# Reshaping a nanobody against a clostridial protein

A proline sits on a strand of the target, offering its nonpolar ring beside a methionine, an isoleucine and a lysine. The target is a putative Se/S carrier protein-like domain-containing protein from Clostridia, possibly just one domain of it, and the binder is a 114-residue nanobody.

Target sequence: MTYYIIVFKNTYDAMSAEKKLNELKYNFKIMPTPTSITMSCGICVRIDSEDEIKSILNQEILEYKNIYLRENGEYILINE

Starting nanobody: QVQLQESGGGLVQAGGSLRLSCAASGSDIASYDIGWYRQAPGKQREFVAISGDGFTYYAGSVKGRFTISRDNAKNTVYLQMNSLEPEDTAVYYCNVWTEDEDYWGQGTQVTVSA

Every structure and outcome here is computed, and none comes from an assay. Numbering is sequential along each chain and follows no antibody scheme.

In the starting model, the nanobody's framework and binding loops (CDRs) cover the target strand from K29 to P32, while acidic CDR3 residues pair with target K29 and R70. Each design modifies the current lead, the best so far, and its substitutions carry forward only if predicted binding improves. Residues belong to the nanobody unless marked as the target's.

## Y to R at 57, D to N at 100

Problem: Does Y to R at position 57, with D to N at position 100, help or hurt?

Solution: It hurts predicted binding. Y57 rests against target G42 and I43, and D100 forms a salt bridge with target R70. The variant has no reliable pose, but losing either the ring or the negative charge could be responsible.

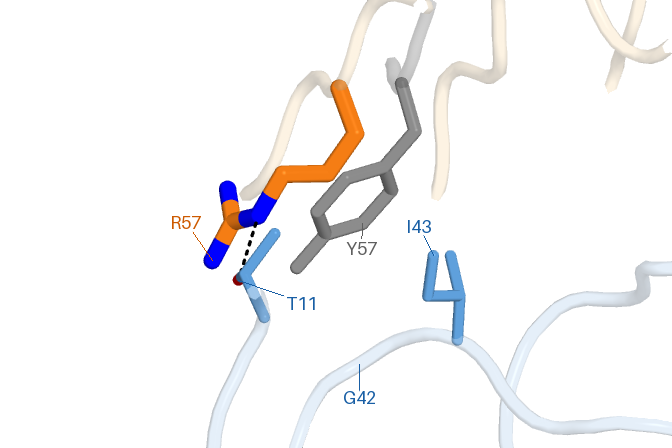
Y to R at position 57 near target T11, G42 and I43, with the old side chain gray, the new orange and the target blue. In every panel, a dashed line is a polar contact in that particular model; the text goes by what most predictions agree on, which may be fewer bonds.

## F to Y at 55, N to Y at 95

Problem: How does the design with F to Y at position 55 and N to Y at position 95 bind?

Solution: About like the current lead, the model says. Y55 only grazes target P32, where F55 packs, and Y95 gives up a hydrogen bond to target K29. A new salt bridge between D102 and target R46 may compensate.

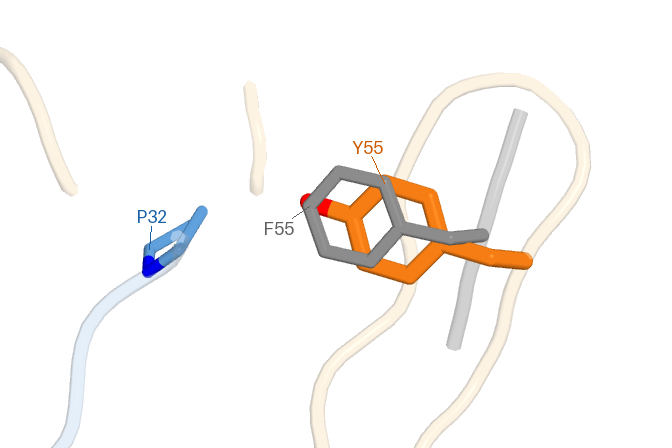
F to Y at position 55 beside target P32.

## D to I at 28, E to D at 99

Problem: Do D to I at position 28 and E to D at position 99 leave the target bound more firmly?

Solution: No, about as firmly in the prediction. Position 28 makes no steady contact either way. The shorter D99 trades contacts with target Y3 and Y75, and the salt bridge to target R70, for hydrogen bonds to target T35 and R70.

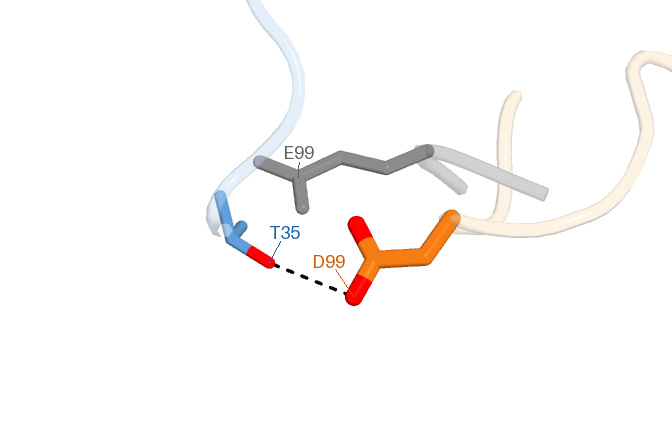
E to D at position 99 near target T35, with the old binder laid onto the new pose.

## I to H at 50, F to W at 55

Problem: What do I to H at position 50 and F to W at position 55 do to binding?

Solution: They impair predicted binding. In CDR2, I50 lies across target I30, M31 and P32, and F55 meets the same proline. Histidine may be too polar for this patch, or tryptophan too bulky, but no trustworthy pose settles it.

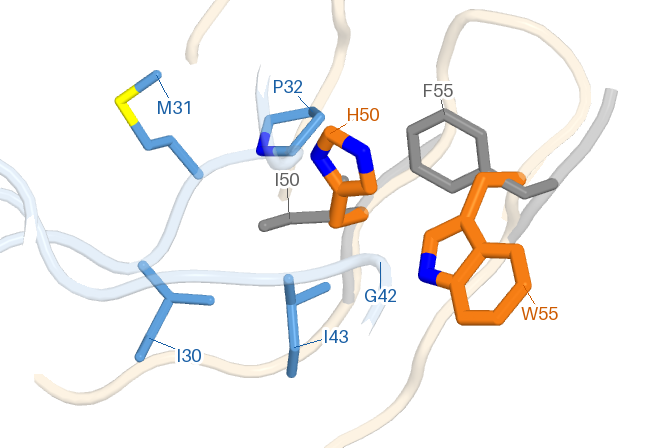
I to H at position 50 and F to W at position 55, overlaid on the earlier pose near target I30, M31 and P32.

## F to I at 55, D to E at 100

Problem: Does F to I at position 55, with D to E at position 100, help or hurt?

Solution: Neither, by the prediction. Position 55 switches its packing from target P32 to G42. E100 keeps the salt bridge with target R70 and adds a hydrogen bond to the backbone of target M1, suggesting that either acid fits.

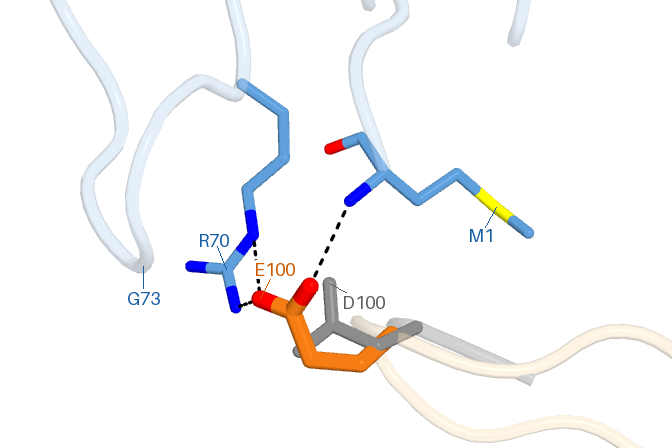
D to E at position 100 with target M1, R70 and G73.

## F to L at 55, D to A at 100

Problem: How does the design with F to L at position 55 and D to A at position 100 bind?

Solution: More weakly than the current lead, as modelled. Leucine keeps a nonpolar side chain where F55 meets target P32, whereas alanine cannot pair with target R70. The missing charge is a plausible cause, though the pose is uncertain.

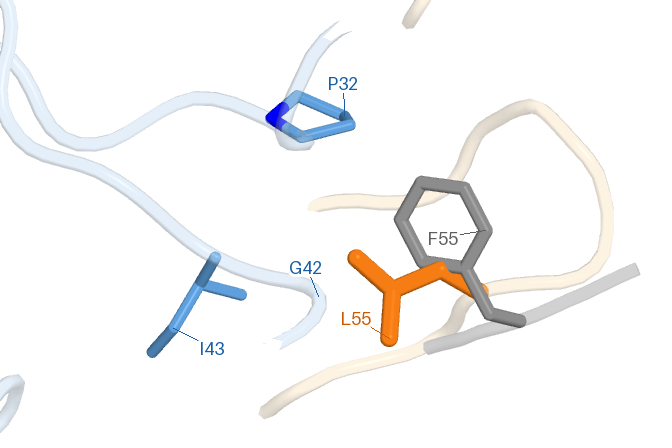
F to L at position 55 near target P32, G42 and I43.

## I to D at 50, D to E at 102

Problem: Is the target held more firmly after I to D at position 50 and D to E at position 102?

Solution: No, far less firmly in the prediction. Burying a charge where I50 covers the target's nonpolar strand should be costly, and lengthening D102 could disturb its salt bridge with target K29. No dependable pose emerges to show either effect.

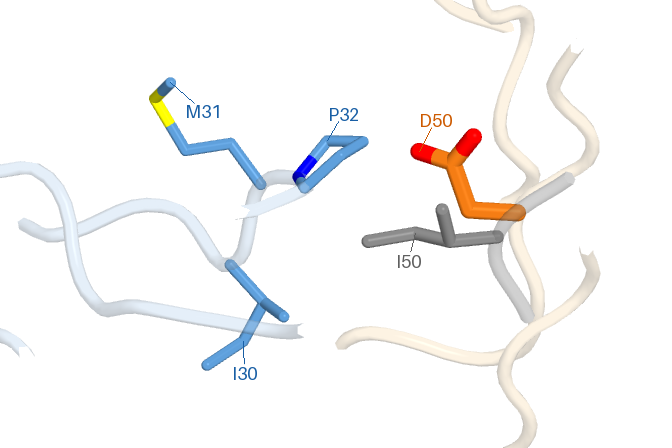
I to D at position 50, overlaid on the earlier pose with target I30, M31 and P32.

## D to I at 33, E to D at 99

Problem: What do D to I at position 33 and E to D at position 99 do to binding?

Solution: They weaken computed binding and leave the pose unresolved. D33 in CDR1 sits against target P32, while E99 reaches target R70. Since D99 is tolerated in an earlier design, suspicion leans toward the branched isoleucine or the combination.

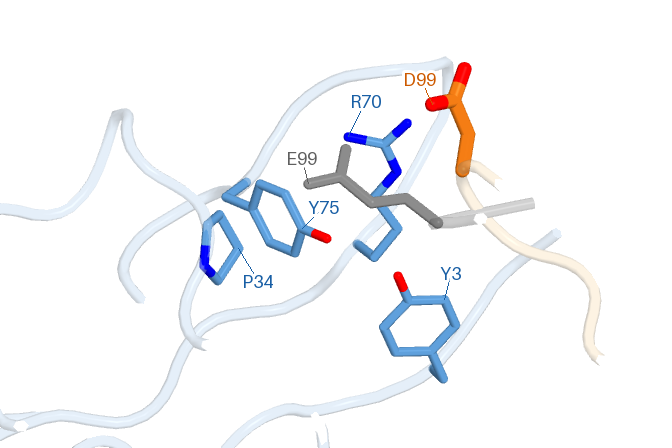
E to D at position 99, overlaid on the earlier pose with target Y3, P34, R70 and Y75.

## Y to F at 57, D to S at 102

Problem: Does Y to F at position 57, with D to S at position 102, help or hurt?

Solution: It hurts predicted binding badly. Phenylalanine retains the ring that meets target G42 and I43, but serine removes the charge facing target K29. That looks like the larger loss, although the variant cannot be placed reliably.

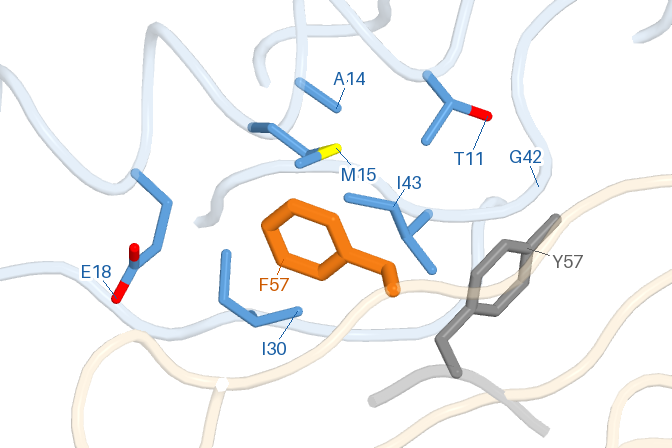
Y to F at position 57 near target M15, I30, G42 and I43.

## E to I at 99, D to G at 102

Problem: How does the design with E to I at position 99 and D to G at position 102 bind?

Solution: Far more weakly than the current lead, the model says, and without a settled pose. The acids that pair with target R70 and K29 at these positions are gone, and glycine may also loosen CDR3.

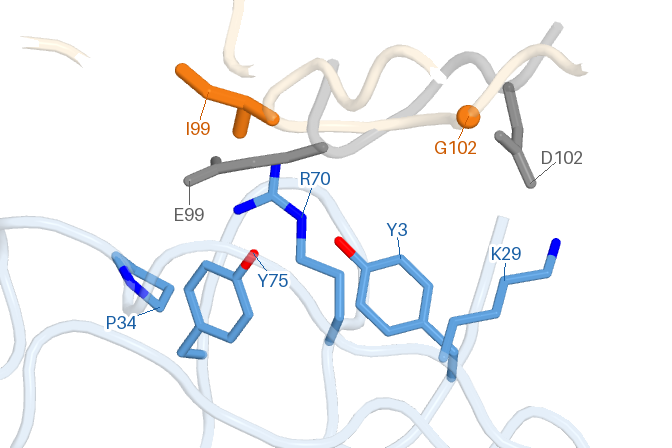
E to I at position 99 and D to G at position 102 near target Y3, K29, R70 and Y75.

## G to A at 52, E to D at 101

Problem: Do G to A at position 52 and E to D at position 101 leave the target bound more firmly?

Solution: Yes, more firmly in the prediction, making this the current lead. G52 has no steady contact, but alanine's methyl group settles against target P32. Position 101 loses a faint touch on target M1. The added nonpolar packing may explain the gain, even as hydrogen bonds from N95 to target K29 and from E99 to target Y3 disappear.

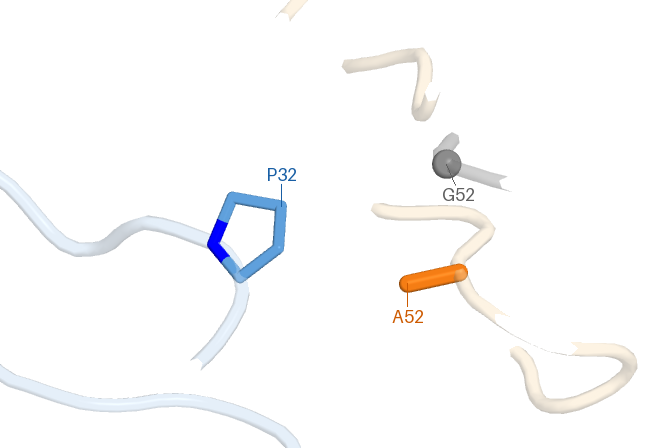
G to A at position 52 beside target P32.

## D to N at 53, D to S at 102

Problem: What do D to N at position 53 and D to S at position 102 do to binding?

Solution: They sharply impair predicted binding, and no convincing pose remains. D53 has no steady target partner, so the evidence again points toward the salt bridge between D102 and target K29.

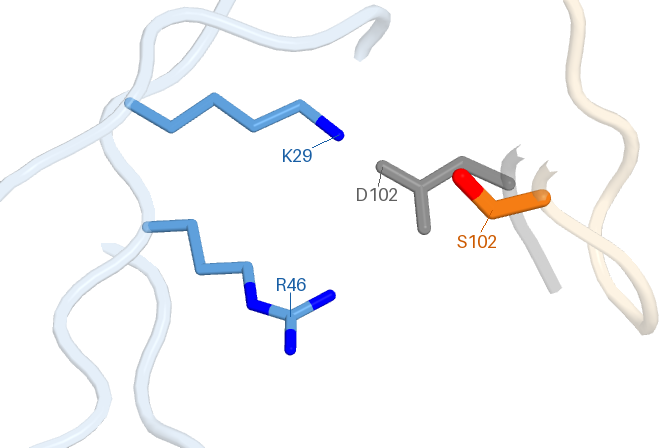
D to S at position 102, overlaid on the earlier pose with target K29 and R46.

## D to K at 53, E to A at 99

Problem: Does D to K at position 53, with E to A at position 99, help or hurt?

Solution: It hurts, by the prediction. Position 53 stays out of steady contact. E99 only brushes target R70 in the current lead, and A99 makes a backbone hydrogen bond to target Y3. Lost packing by D33 on target P32 and I50 on target M31 might matter, but other contacts form, so the cause is unclear.

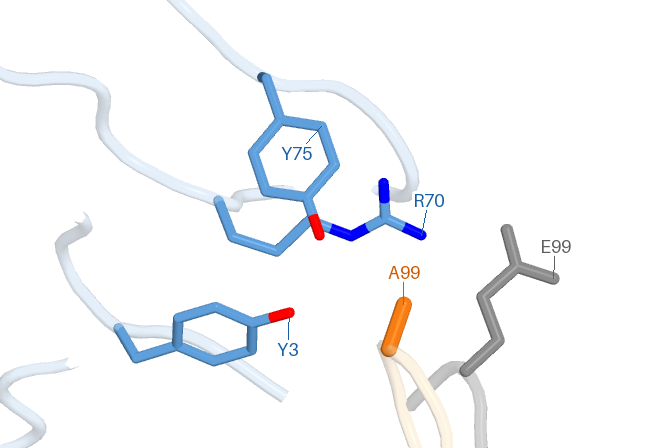
E to A at position 99 near target Y3, R70 and Y75, with the old binder laid onto the new pose.

## Y to D at 57, D to Q at 102

Problem: How does the design with Y to D at position 57 and D to Q at position 102 bind?

Solution: Much more weakly than the current lead, as computed. Aspartate lacks the ring that covers target G42 and I43, and neutral glutamine cannot form a salt bridge with target K29. Both may contribute, but the pose is too uncertain to inspect.

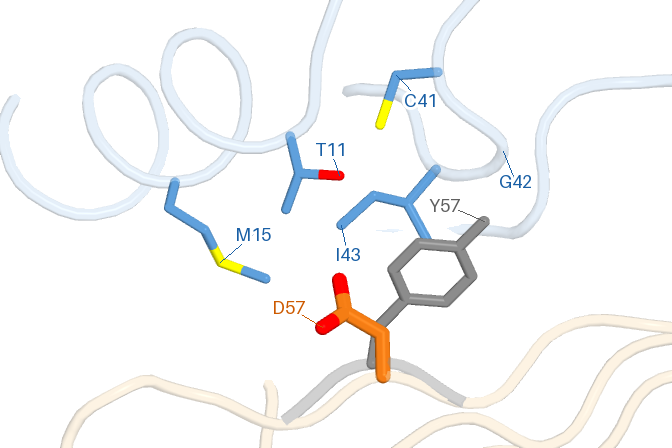
Y to D at position 57, overlaid on the earlier pose near target M15, G42 and I43.

## F to L at 55, W to F at 97

Problem: Is the target held more firmly after F to L at position 55 and W to F at position 97?

Solution: Yes, predicted binding is firmer, and this becomes the current lead. Position 55 has no steady contact before or after. F97 keeps tryptophan's packing against target M31 and P32 but leaves target K29. N95 regains its hydrogen bond to that lysine, and E99 re-engages target Y3 and R70, so the smaller ring perhaps lets CDR3 seat better.

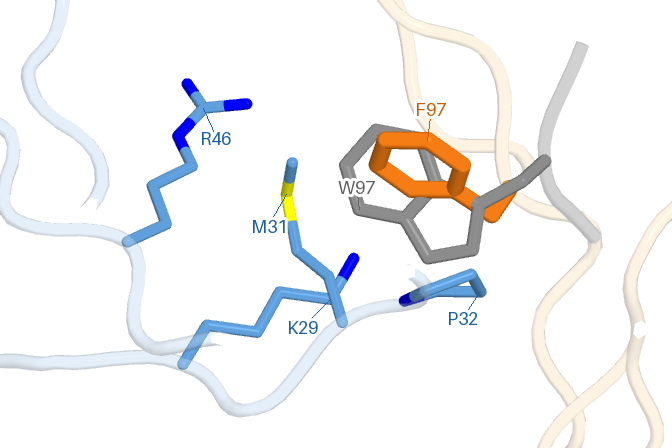
W to F at position 97 with target K29, M31, P32 and R46.

## A to S at 30, T to I at 56

Problem: What do A to S at position 30 and T to I at position 56 do to binding?

Solution: They impair modelled binding. Neither position steadily touches the target, before or after. Q44 loses a hydrogen bond to target N22, but the contacts offer no direct explanation.

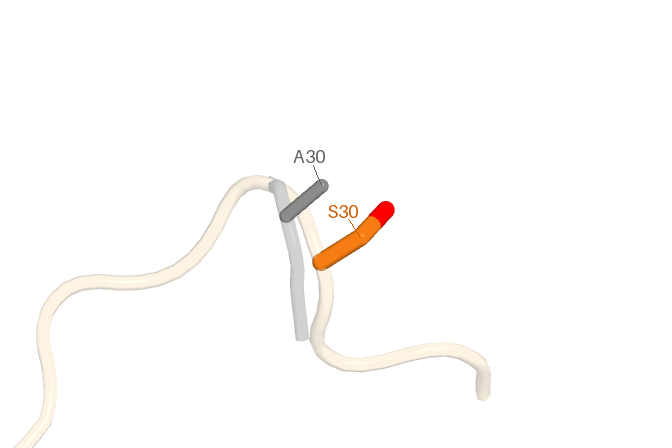
A to S at position 30, with no target residue close enough to draw.

## G to D at 54, T to S at 98

Problem: Does G to D at position 54, with T to S at position 98, help or hurt?

Solution: It helps predicted binding, and both substitutions are kept. Neither original residue makes steady contact, nor does D54, and S98 only skims target R46. The benefit may be indirect: L55 now meets target P32, and E46 no longer sits close to the like-charged target E18.

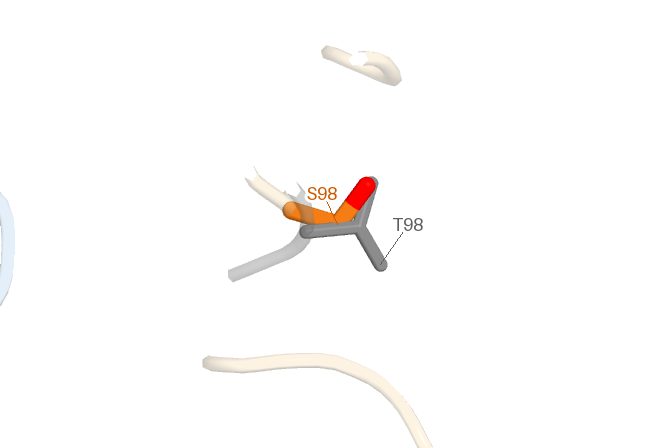
T to S at position 98, with no target residue close enough to draw.

## What this target wants from a binder

That last design is the best overall, with far better predicted binding than the start. It carries G to A at position 52, G to D at 54, F to L at 55, W to F at 97, T to S at 98 and E to D at 101.

Final nanobody: QVQLQESGGGLVQAGGSLRLSCAASGSDIASYDIGWYRQAPGKQREFVAISADDLTYYAGSVKGRFTISRDNAKNTVYLQMNSLEPEDTAVYYCNVFSEDDDYWGQGTQVTVSA

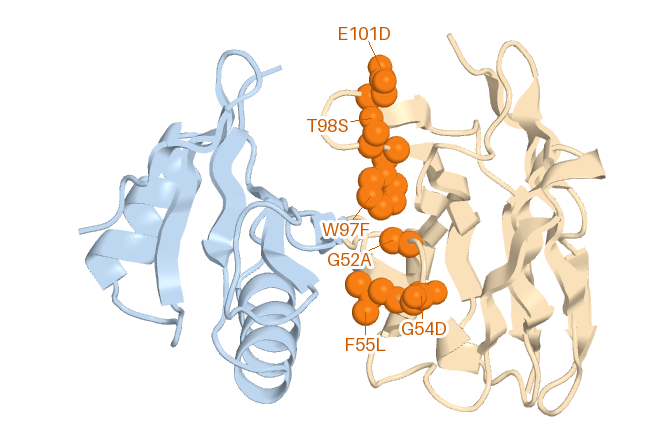
The final complex, with the target pale blue, the binder pale orange and side chains that differ from the start as orange spheres.

Substitutions come in pairs throughout, so individual roles remain inferences. The predictions favor nonpolar cover for target I30, M31, P32 and I43, supplied in the confidently modelled final interface by I50, A52, L55, Y57 and F97. A small side chain appears to suit position 52, moderate ones 50 and 55, and aromatic rings 57 and 97. Framework residues Y37, F47 and W104 extend the cover over target K29 and I30.

The predictions also favor an acidic CDR3: D102 facing target K29, supported by a hydrogen bond from N95, and acids at 99 and 100 facing target R70. They argue against polar residues at 50, neutralizing 99 or 100 and, above all, replacing D102. Every design that changes it, even to glutamate, is predicted to bind far more weakly.